Shaping a nanobody against a MerR family transcriptional regulator

An aspartate on a helix stands out at this site, with two loops of the starting nanobody hydrogen-bonded to it. It belongs to the target, a MerR family transcriptional regulator from Desulfovibrionales. Every structure and effect described here is a prediction, and nothing has been measured.

Target sequence: MPYGGIRIVESELPIRSELLGWSQFIELTGLHPSRIGELIDMGWLEPVLSGEDYLFRKRDVYRLRKFQRLCQDFGLSSTGGSIIVDLLERIEVLEREVRQLRRLL

Starting nanobody: QVQLVETGGGLVQPGGSLRLSCTASGFTGTSGFMTWYRQAPGKQRELVAVIGISSGKTNYTDSVRGRFTISRDNTKNMVYLQMNSLKPEDTAVYYCNVNMSSSWGQGTQVTVSS

Computed backbone of the complex, before any changes:
Amino acid sequence: MPYGGIRIVESELPIRSELLGWSQFIELTGLHPSRIGELIDMGWLEPVLSGEDYLFRKRDVYRLRKFQRLCQDFGLSSTGGSIIVDLLERIEVLEREVRQLRRLL
Amino acid sequence: QVQLVETGGGLVQPGGSLRLSCTASGFTGTSGFMTWYRQAPGKQRELVAVIGISSGKTNYTDSVRGRFTISRDNTKNMVYLQMNSLKPEDTAVYYCNVNMSSSWGQGTQVTVSS
């Protein structure tokens, strides 16, 4: 996906209450601003581009807290940590799909 | 501490072009992003364009997309904004920033009038 991955799909438009400013995002994630900047540079973190500023999704706080814990626990680079978080999220999705399918049996 | 100096503003007719420059003295990072903002009289500062320091990938607000181009010279810690097809609504003080820091330069005035 391109840097800043702006996509306007009606079903995916963020609700204002689900968005955070830069200062709130730093406080809630506990990451240093330079690390957040690195994740944006990599294209892994995709802020919402508004006419006034970058805004950040509340759901990304959880992703970044996981990222920070993994990087701390395993001594990972930002690349390594981001890959592992993405894989964990995929596993969670697949587990939910399996559970849902088992209910149909 | 990062010091930001913007240059290249001026008075230009509608349809004209300007090239803004920004020097980020004291910035030593190899990753992150650099931005251009603008602030028109009586309005809040707004984001215009973004460039990734390592990736070189760019993004723009809709009002300038296709008319403005952000670029960077890695060897000089400089970022540029090439502004083409300028409109009166582009009139503003333009600021650059690194990683949305709280440090701001004085900005450079761009005035587009007939």
């Amino acid at each position: 996906m391109p840097y800043g991955g702006i996509r306007i799909v009606e079903s995916e438009l963020p609700i204002r209450s689900e968005l955070l400013g830069w200062s709130q995002f730093i406080e809630l994630t506990g990451l240093h601003p330079s690390r957040i900047g690195e994740l944006i540079d990599m294209g892994w973190l995709e802020p919402v581009l508004s006419g006034e500023d970058y805004l950040f999704r509340k759901r990304d706080v959880y992703r970044l807290r996981k990222f920070q814990r993994l990087c701390q626990d395993f001594g990972l680079s930002s690349t390594g940590g981001s890959i592992i978080v993405d894989l964990l999220e995929r596993i969670e999705v697949l587990e939910r799909e399996v559970r849902q399918l088992r209910r149909l049996l | 501490q990062v010091q930001l100096v913007e240059t290249g503003g001026g008075l230009v007719q509608p349809g004209g072009s300007l090239r803004l420059s920004c020097t980020a003295s004291g910035f030593t990072g190899t990753s992150g992003f650099m931005t251009w903002y603008r602030q028109a009289p009586g309005k809040q500062r707004e984001l215009v364009a973004v460039i990734g320091i390592s990736s070189g990938k760019t993004n723009y607000t809709d009002s300038v997309r296709g008319r403005f181009t952000i670029s960077r010279d890695n060897t000089k810690n400089m970022v540029y904004l090439q502004m083409n097809s300028l409109k009166p609504e582009d009139t503003a003080v333009y600021y650059c920033n690194v990683n949305m820091s709280s440090s701001w330069g004085q900005g450079t005035q761009v005035t587009v009038s007939s």

Numbering runs sequentially along each chain, without an antibody scheme. The aspartate is target Asp41, met by the binder's CDR1 and CDR2 loops. CDR3 lies against target Trp22 and Tyr54, while the binder's framework meets the target loop from Leu49 to Tyr54. Each candidate is made from the running best, initially the starting nanobody, and compared with it.

Problem 1. Binder Met100, in CDR3, rests against target Trp22 and Tyr54. What does Met100→Glu do?

Solution. The predicted effect is strongly negative, and Met100 stays. No reliable binding pose emerges. A carboxylate is probably a poor substitute for a nonpolar chain beside aromatic rings, where it would have to shed water.

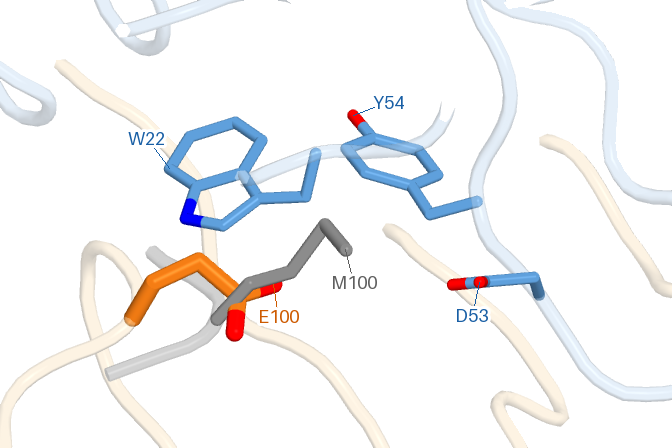
Met100→Glu beside target Trp22, Asp53 and Tyr54, with the old side chain gray, the new one orange and target residues blue. Throughout, dashed lines are the polar contacts of just the one model drawn; the text goes by what most predictions agree on, which may be fewer bonds.

Problem 2. Binder Gly52, in CDR2, only grazes target Asp41. How does Gly52→Trp fare?

Solution. It has a large negative predicted effect and is dropped. The nanobody cannot be placed with confidence. Glycine has no side chain, and a bulky indole likely crowds the loop's approach to Asp41.

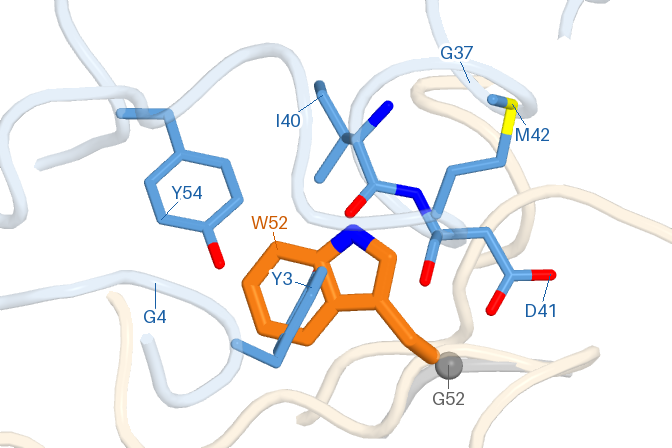
Gly52→Trp, overlaid on the earlier pose, near target Ile40, Asp41 and Tyr54.

Problem 3. In CDR1, binder Ser31 touches target Glu38, and binder Phe33 lies against target Gly37, Ile40 and Tyr54. What follows from Ser31→Ala with Phe33→Tyr?

Solution. The predicted effect is about neutral, so the running best stands. Both new residues keep the old contacts, and Tyr33 also reaches target Trp22. Binder Asn99 gains target Ser34, while binder Met100 loses target Tyr54. These changes may offset each other.

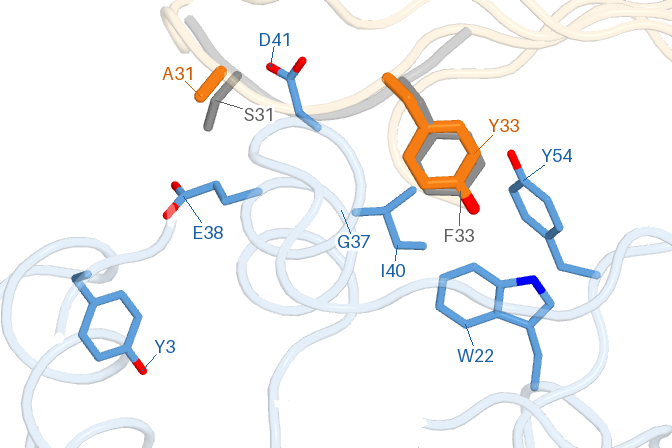
Ser31→Ala and Phe33→Tyr with target Trp22, Glu38, Ile40 and Tyr54.

Problem 4. In CDR2, binder Ser55 hydrogen-bonds to target Asp41 through both backbone and hydroxyl, and binder Lys57 touches target Tyr3. What about Ser55→Gln with Lys57→Met?

Solution. The pair is set aside, its predicted effect strongly negative. There is no dependable pose to inspect. Losing serine's short hydroxyl is a plausible cause, but the two mutations are not separated.

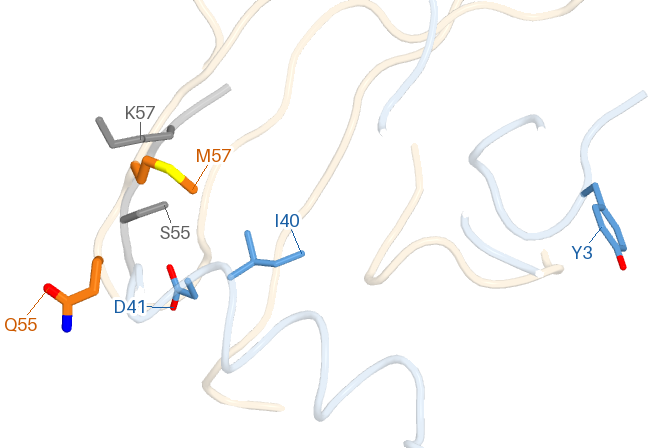
Ser55→Gln and Lys57→Met with target Tyr3, Ile40 and Asp41.

Problem 5. The ring of binder Phe33 spans target Gly37, Ile40 and Tyr54. What happens with Phe33→Val?

Solution. The predicted effect is positive, and this candidate becomes the running best. Val33 keeps only Ile40, and the pose shifts: binder Asn99 meets target Ser34, and binder Ser31 draws back from target Glu38. The smaller side chain may let the nanobody settle in a way that neither phenylalanine nor tyrosine allows.

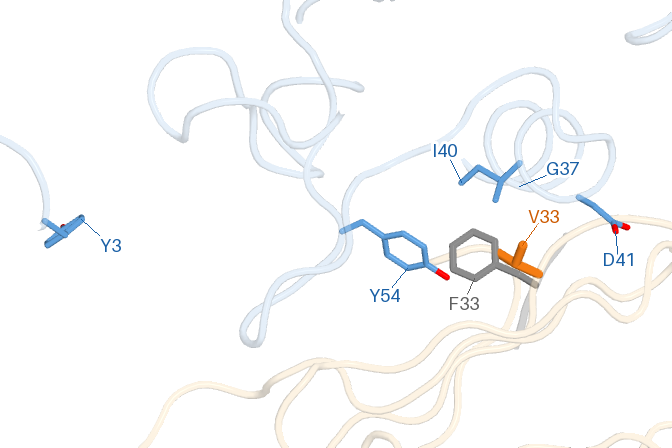
Phe33→Val with target Gly37, Ile40 and Tyr54.

Problem 6. Binder Gly32, in CDR1, bonds through its backbone to target Asp41, which binder Ser55 also holds. How do Gly32→Ser and Ser55→Asp fare together?

Solution. Their predicted effect is strongly negative, and neither is kept. No trustworthy pose is found. Asp55 could repel the target's aspartate, and a side chain at position 32 could crowd it.

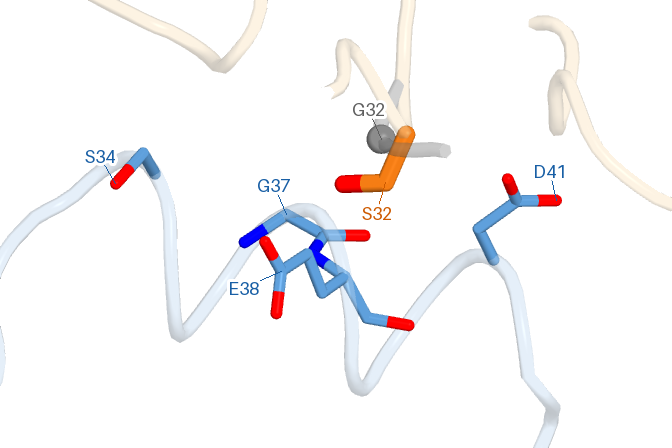
Gly32→Ser, overlaid on the earlier pose, near target Gly37, Glu38 and Asp41.

Problem 7. In the running best, binder Lys57 has no lasting contact with the target. What does Lys57→Arg change?

Solution. The predicted effect is essentially nil, and lysine stays. Arg57 hydrogen-bonds to the backbone of target Ile40 and Asp41, and binder Thr61 meets target Gly51. The new bonds may merely replace bonds to water.

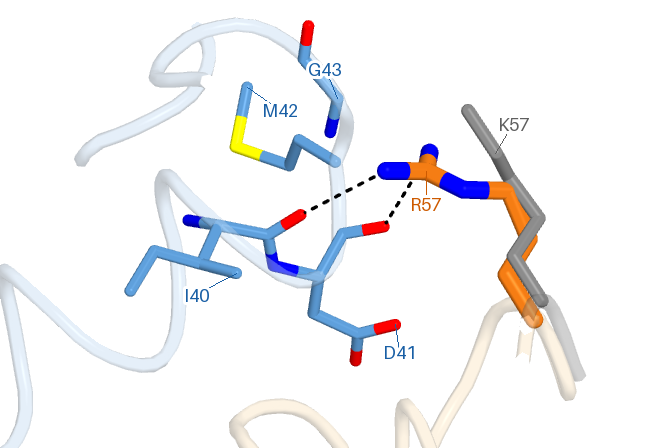
Lys57→Arg with target Ile40, Asp41, Met42 and Gly43.

Problem 8. Binder Ser54 bonds to target Asp41 through its backbone, and its neighbour Ser55 through backbone and hydroxyl. What comes of Ser54→Asn with Ser55→Arg?

Solution. A negative predicted effect leaves both serines in place. The mutated residues keep their backbone bonds, and Arg55 leans on target Met42, but the hydroxyl's bonds are gone. That loss may be responsible, though Asn54 could contribute.

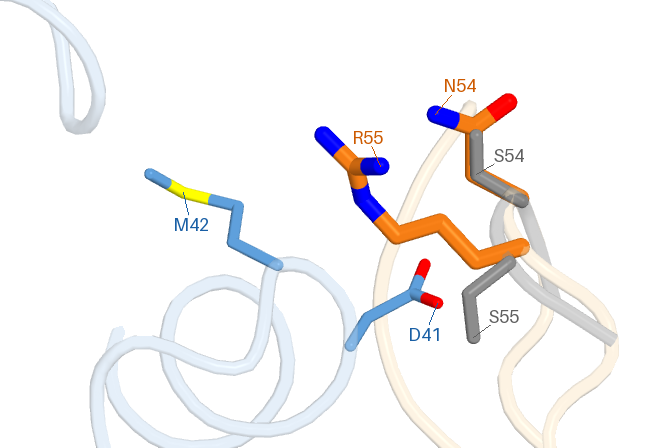
Ser54→Asn and Ser55→Arg with target Asp41 and Met42.

Problem 9. In CDR2, the backbone of binder Ile53 bonds to target Asp41, while binder Thr58 has no regular target partner. What do Ile53→Val and Thr58→Pro do?

Solution. Their predicted effect is roughly neutral, and they are not carried forward. Val53 keeps the backbone bond, which needs no particular side chain. Binder Ser55 loses its bond to the backbone of Asp41, apparently at little net cost.

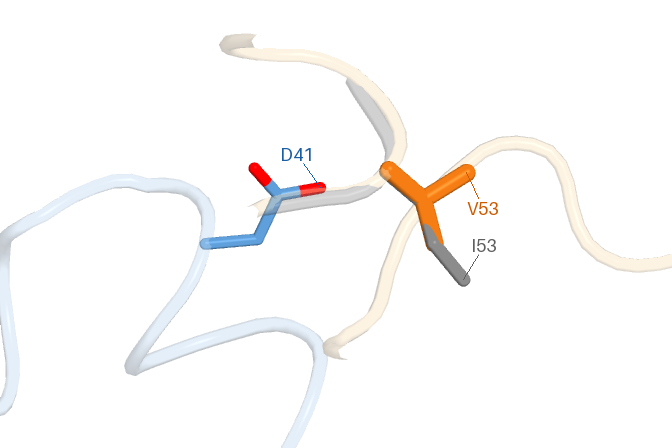
Ile53→Val beside target Asp41, with the old binder overlaid on the new pose.

Problem 10. Binder Ser31 brushes target Glu38 and Asp41. Binder Met100 rests on target Trp22 and Tyr54, with a backbone bond to the tryptophan. How does Ser31→Asn with Met100→Leu compare?

Solution. The predicted effect is negative, so the running best holds. Leu100 keeps methionine's partners and Asn31 settles against Glu38, so the contacts do not explain the result.

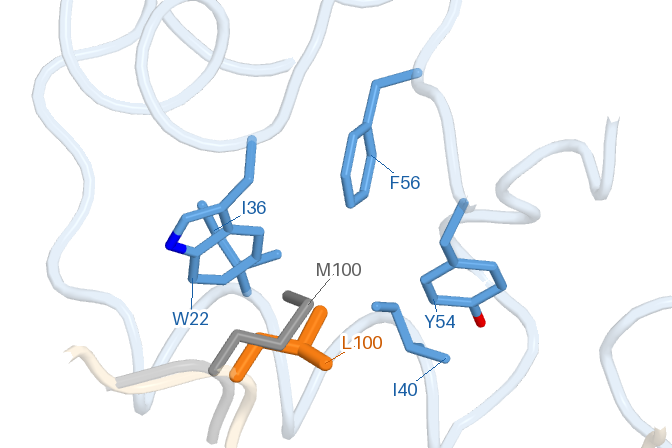
Met100→Leu among target Trp22, Ile36, Tyr54 and Phe56.

Problem 11. Binder Gly32 bonds to target Asp41, and binder Asn59, in CDR2, touches target Leu49. What results from Gly32→Ser with Asn59→Lys?

Solution. This candidate is discarded with a strongly negative predicted effect. Ser32 only skims target Gly37 and Asp41, and Lys59 leaves Leu49 for a faint touch on target Tyr54. Binder Ser31 gains a bond to Asp41, but binder Ile53 loses its own, and binder Leu47 parts from Tyr54. Either mutation may be unsettling the wider interface.

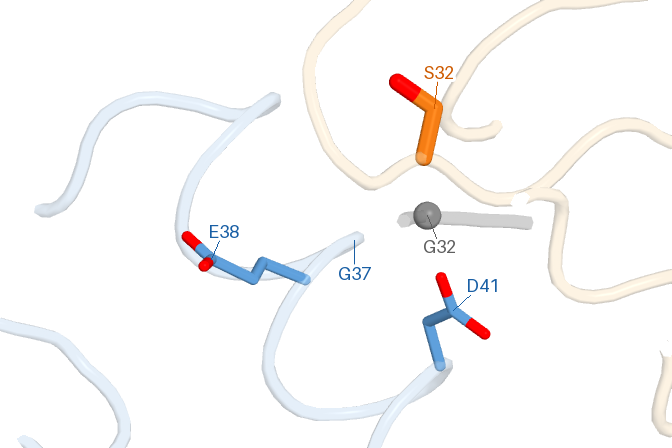
Gly32→Ser with target Gly37, Glu38 and Asp41.

Problem 12. Binder Gly32 offers target Asp41 a backbone bond. What does Gly32→Asn do alone?

Solution. The predicted effect is large and negative, so glycine remains. The complex has no convincing arrangement. Asparagine can form hydrogen bonds, but there is probably no room for it against the target helix.

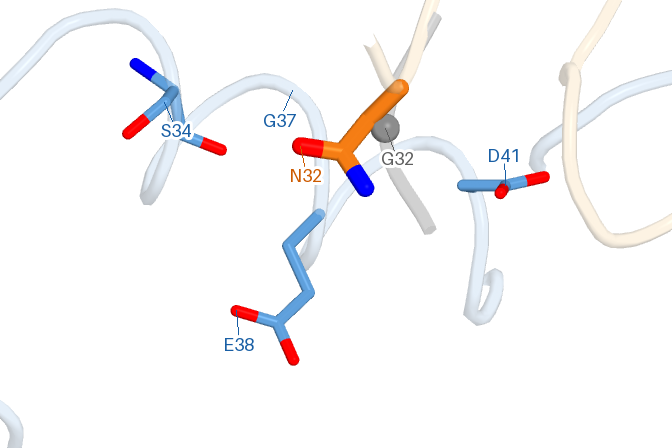
Gly32→Asn with target Ser34, Gly37, Glu38 and Asp41.

Problem 13. Binder Gly32 and Ser55 engage target Asp41 from different loops. What about Gly32→Tyr with Ser55→Lys?

Solution. Neither is adopted, as the predicted effect is strongly negative. Tyr32 retains the backbone bond, while Lys55 leaves Asp41 for the backbone of target Met42. Binder Ser31, Val33 and Ser54 gain contacts with Asp41, which suggests that the geometry around it matters more than simply touching it.

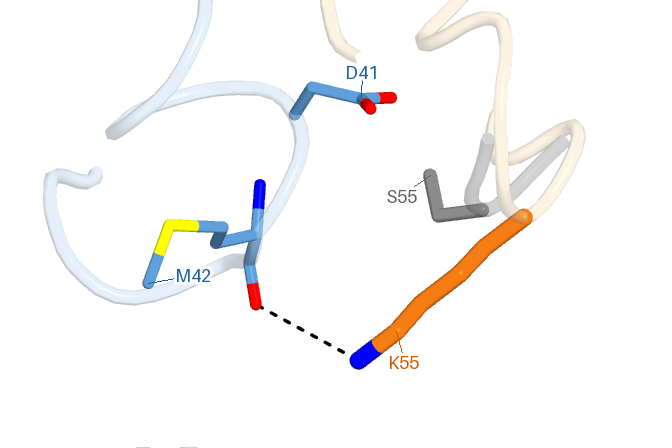
Ser55→Lys with target Asp41 and Met42.

Problem 14. Binder Ser31 lightly touches target Glu38 and Asp41, and binder Asn99, in CDR3, sits against target Ser34. How do Ser31→His and Asn99→Glu fare?

Solution. A strongly negative predicted effect rules the pair out. His31 lies against Glu38, but Glu99 scarcely reaches target Pro33 and Ser34. Binder Val33 gains Asp41 and binder Met100 gains target Ile36, while binder Val50 loses target Tyr54. Added negative charge may suit this acidic site poorly, although neither mutation is tested alone.

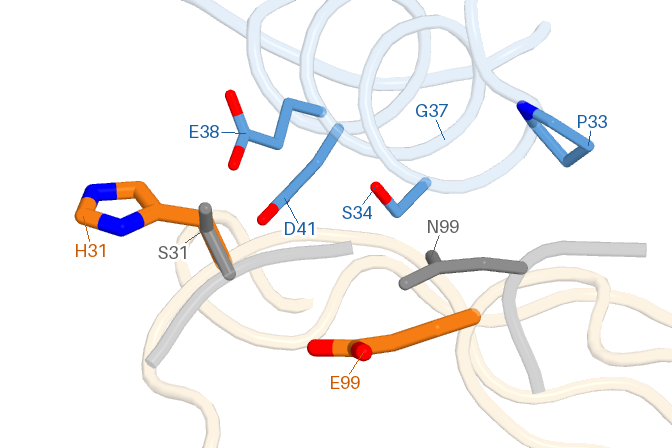
Ser31→His and Asn99→Glu with target Pro33, Ser34, Glu38 and Asp41.

Problem 15. The backbone of binder Gly32 meets target Asp41. What is the effect of Gly32→Asp?

Solution. It is predicted to be strongly negative, and the running best is unchanged. No reliable pose results. Repulsion from target Glu38 and Asp41 may contribute, but neutral asparagine also fares badly, pointing to a lack of space.

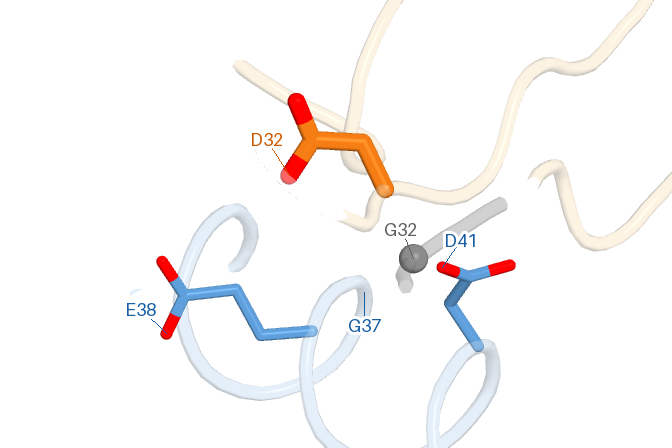
Gly32→Asp with target Gly37, Glu38 and Asp41.

Problem 16. Binder Gly52 makes only glancing contact with target Asp41. What does Gly52→Leu bring?

Solution. Glycine stays, because the predicted effect is strongly negative. The nanobody's placement is uncertain. Like tryptophan, leucine probably obstructs the adjoining stretch of CDR2 that cradles Asp41.

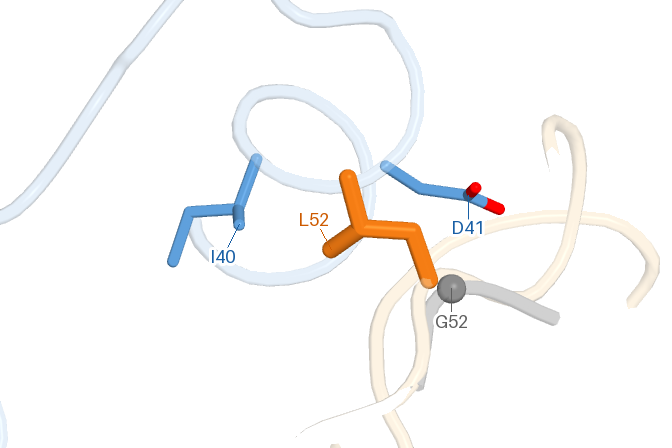
Gly52→Leu, overlaid on the earlier pose, near target Ile40 and Asp41.

Problem 17. Binder Ser31 just reaches target Glu38 and Asp41, and binder Asn59 rests on target Leu49. What follows from Ser31→Lys with Asn59→Met?

Solution. The predicted effect is positive, and both mutations enter the running best. Lys31 lies along target Glu38 and Met42, while Met59 keeps Leu49. Lysine plausibly complements the acidic helix, and methionine is a natural partner for leucine, but the credit cannot be divided.

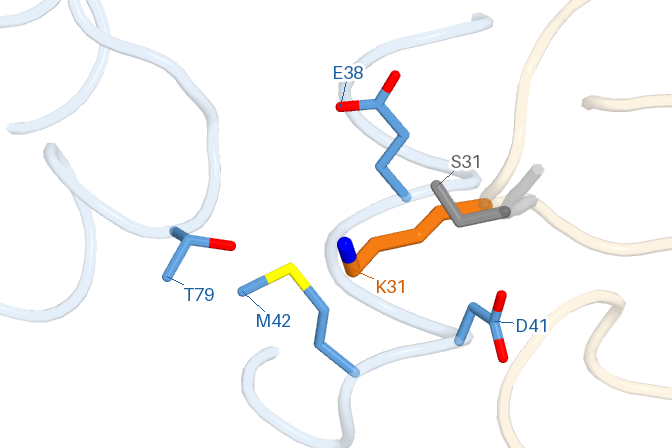
Ser31→Lys with target Glu38, Asp41, Met42 and Thr79.

Problem 18. Now next to Lys31, binder Gly32 still bonds to target Asp41. How does Gly32→Ile fare?

Solution. Its predicted effect is strongly negative, and it is not kept. No credible pose appears. A nonpolar side chain joins the polar ones in faring badly, so glycine's small size or backbone freedom is likely what counts.

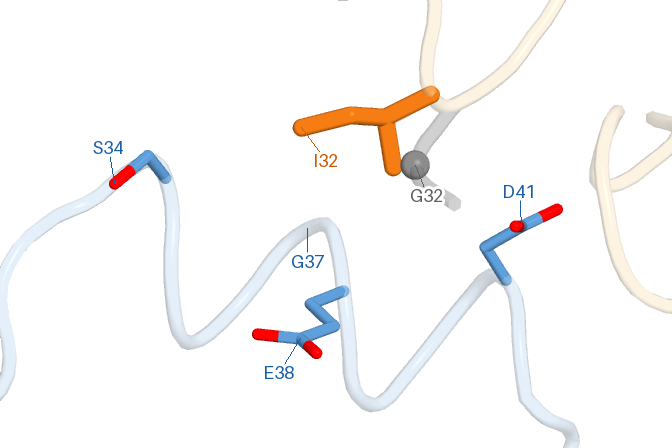
Gly32→Ile with target Ser34, Gly37, Glu38 and Asp41.

The best design overall is candidate 17, carrying Ser31→Lys, Phe33→Val and Asn59→Met. Relative to the start, their combined predicted effect is strongly positive, with moderate confidence in the modelled interface.

Final nanobody: QVQLVETGGGLVQPGGSLRLSCTASGFTGTKGVMTWYRQAPGKQRELVAVIGISSGKTMYTDSVRGRFTISRDNTKNMVYLQMNSLKPEDTAVYYCNVNMSSSWGQGTQVTVSS

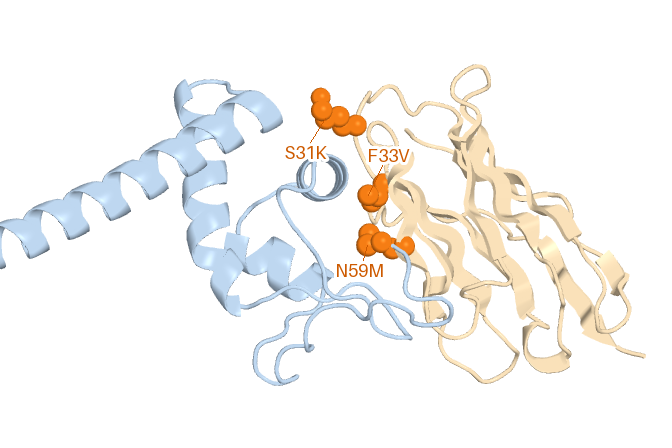
The whole final complex, with the target pale blue, the binder pale orange and side chains that differ from the start as orange spheres.

The predictions favor a binder that closely surrounds target Asp41, using the backbones of binder Gly32, Ile53, Ser54 and Ser55 together with the Ser55 hydroxyl. They favor glycine at binder positions 32 and 52. Serine also looks preferable at 55, although every replacement there comes with a second mutation.

Around this centre, the favored binder sets a compact Val33 on target Ile40 and a flexible, nonpolar Met100 among target Trp22, Ile36, Tyr54 and Phe56. Binder Thr35, Tyr37, Leu47 and Val50, which no candidate varies, hold the target loop bearing Asp53 and Tyr54. A long, positively charged side chain at binder position 31 and a nonpolar one at 59 are favored as a pair.

The predictions argue against side chains at either glycine, against glutamate at binder position 100 and, less certainly, against acidic residues at 55 and 99. They reward a close fit around the target's aspartate more consistently than added contacts.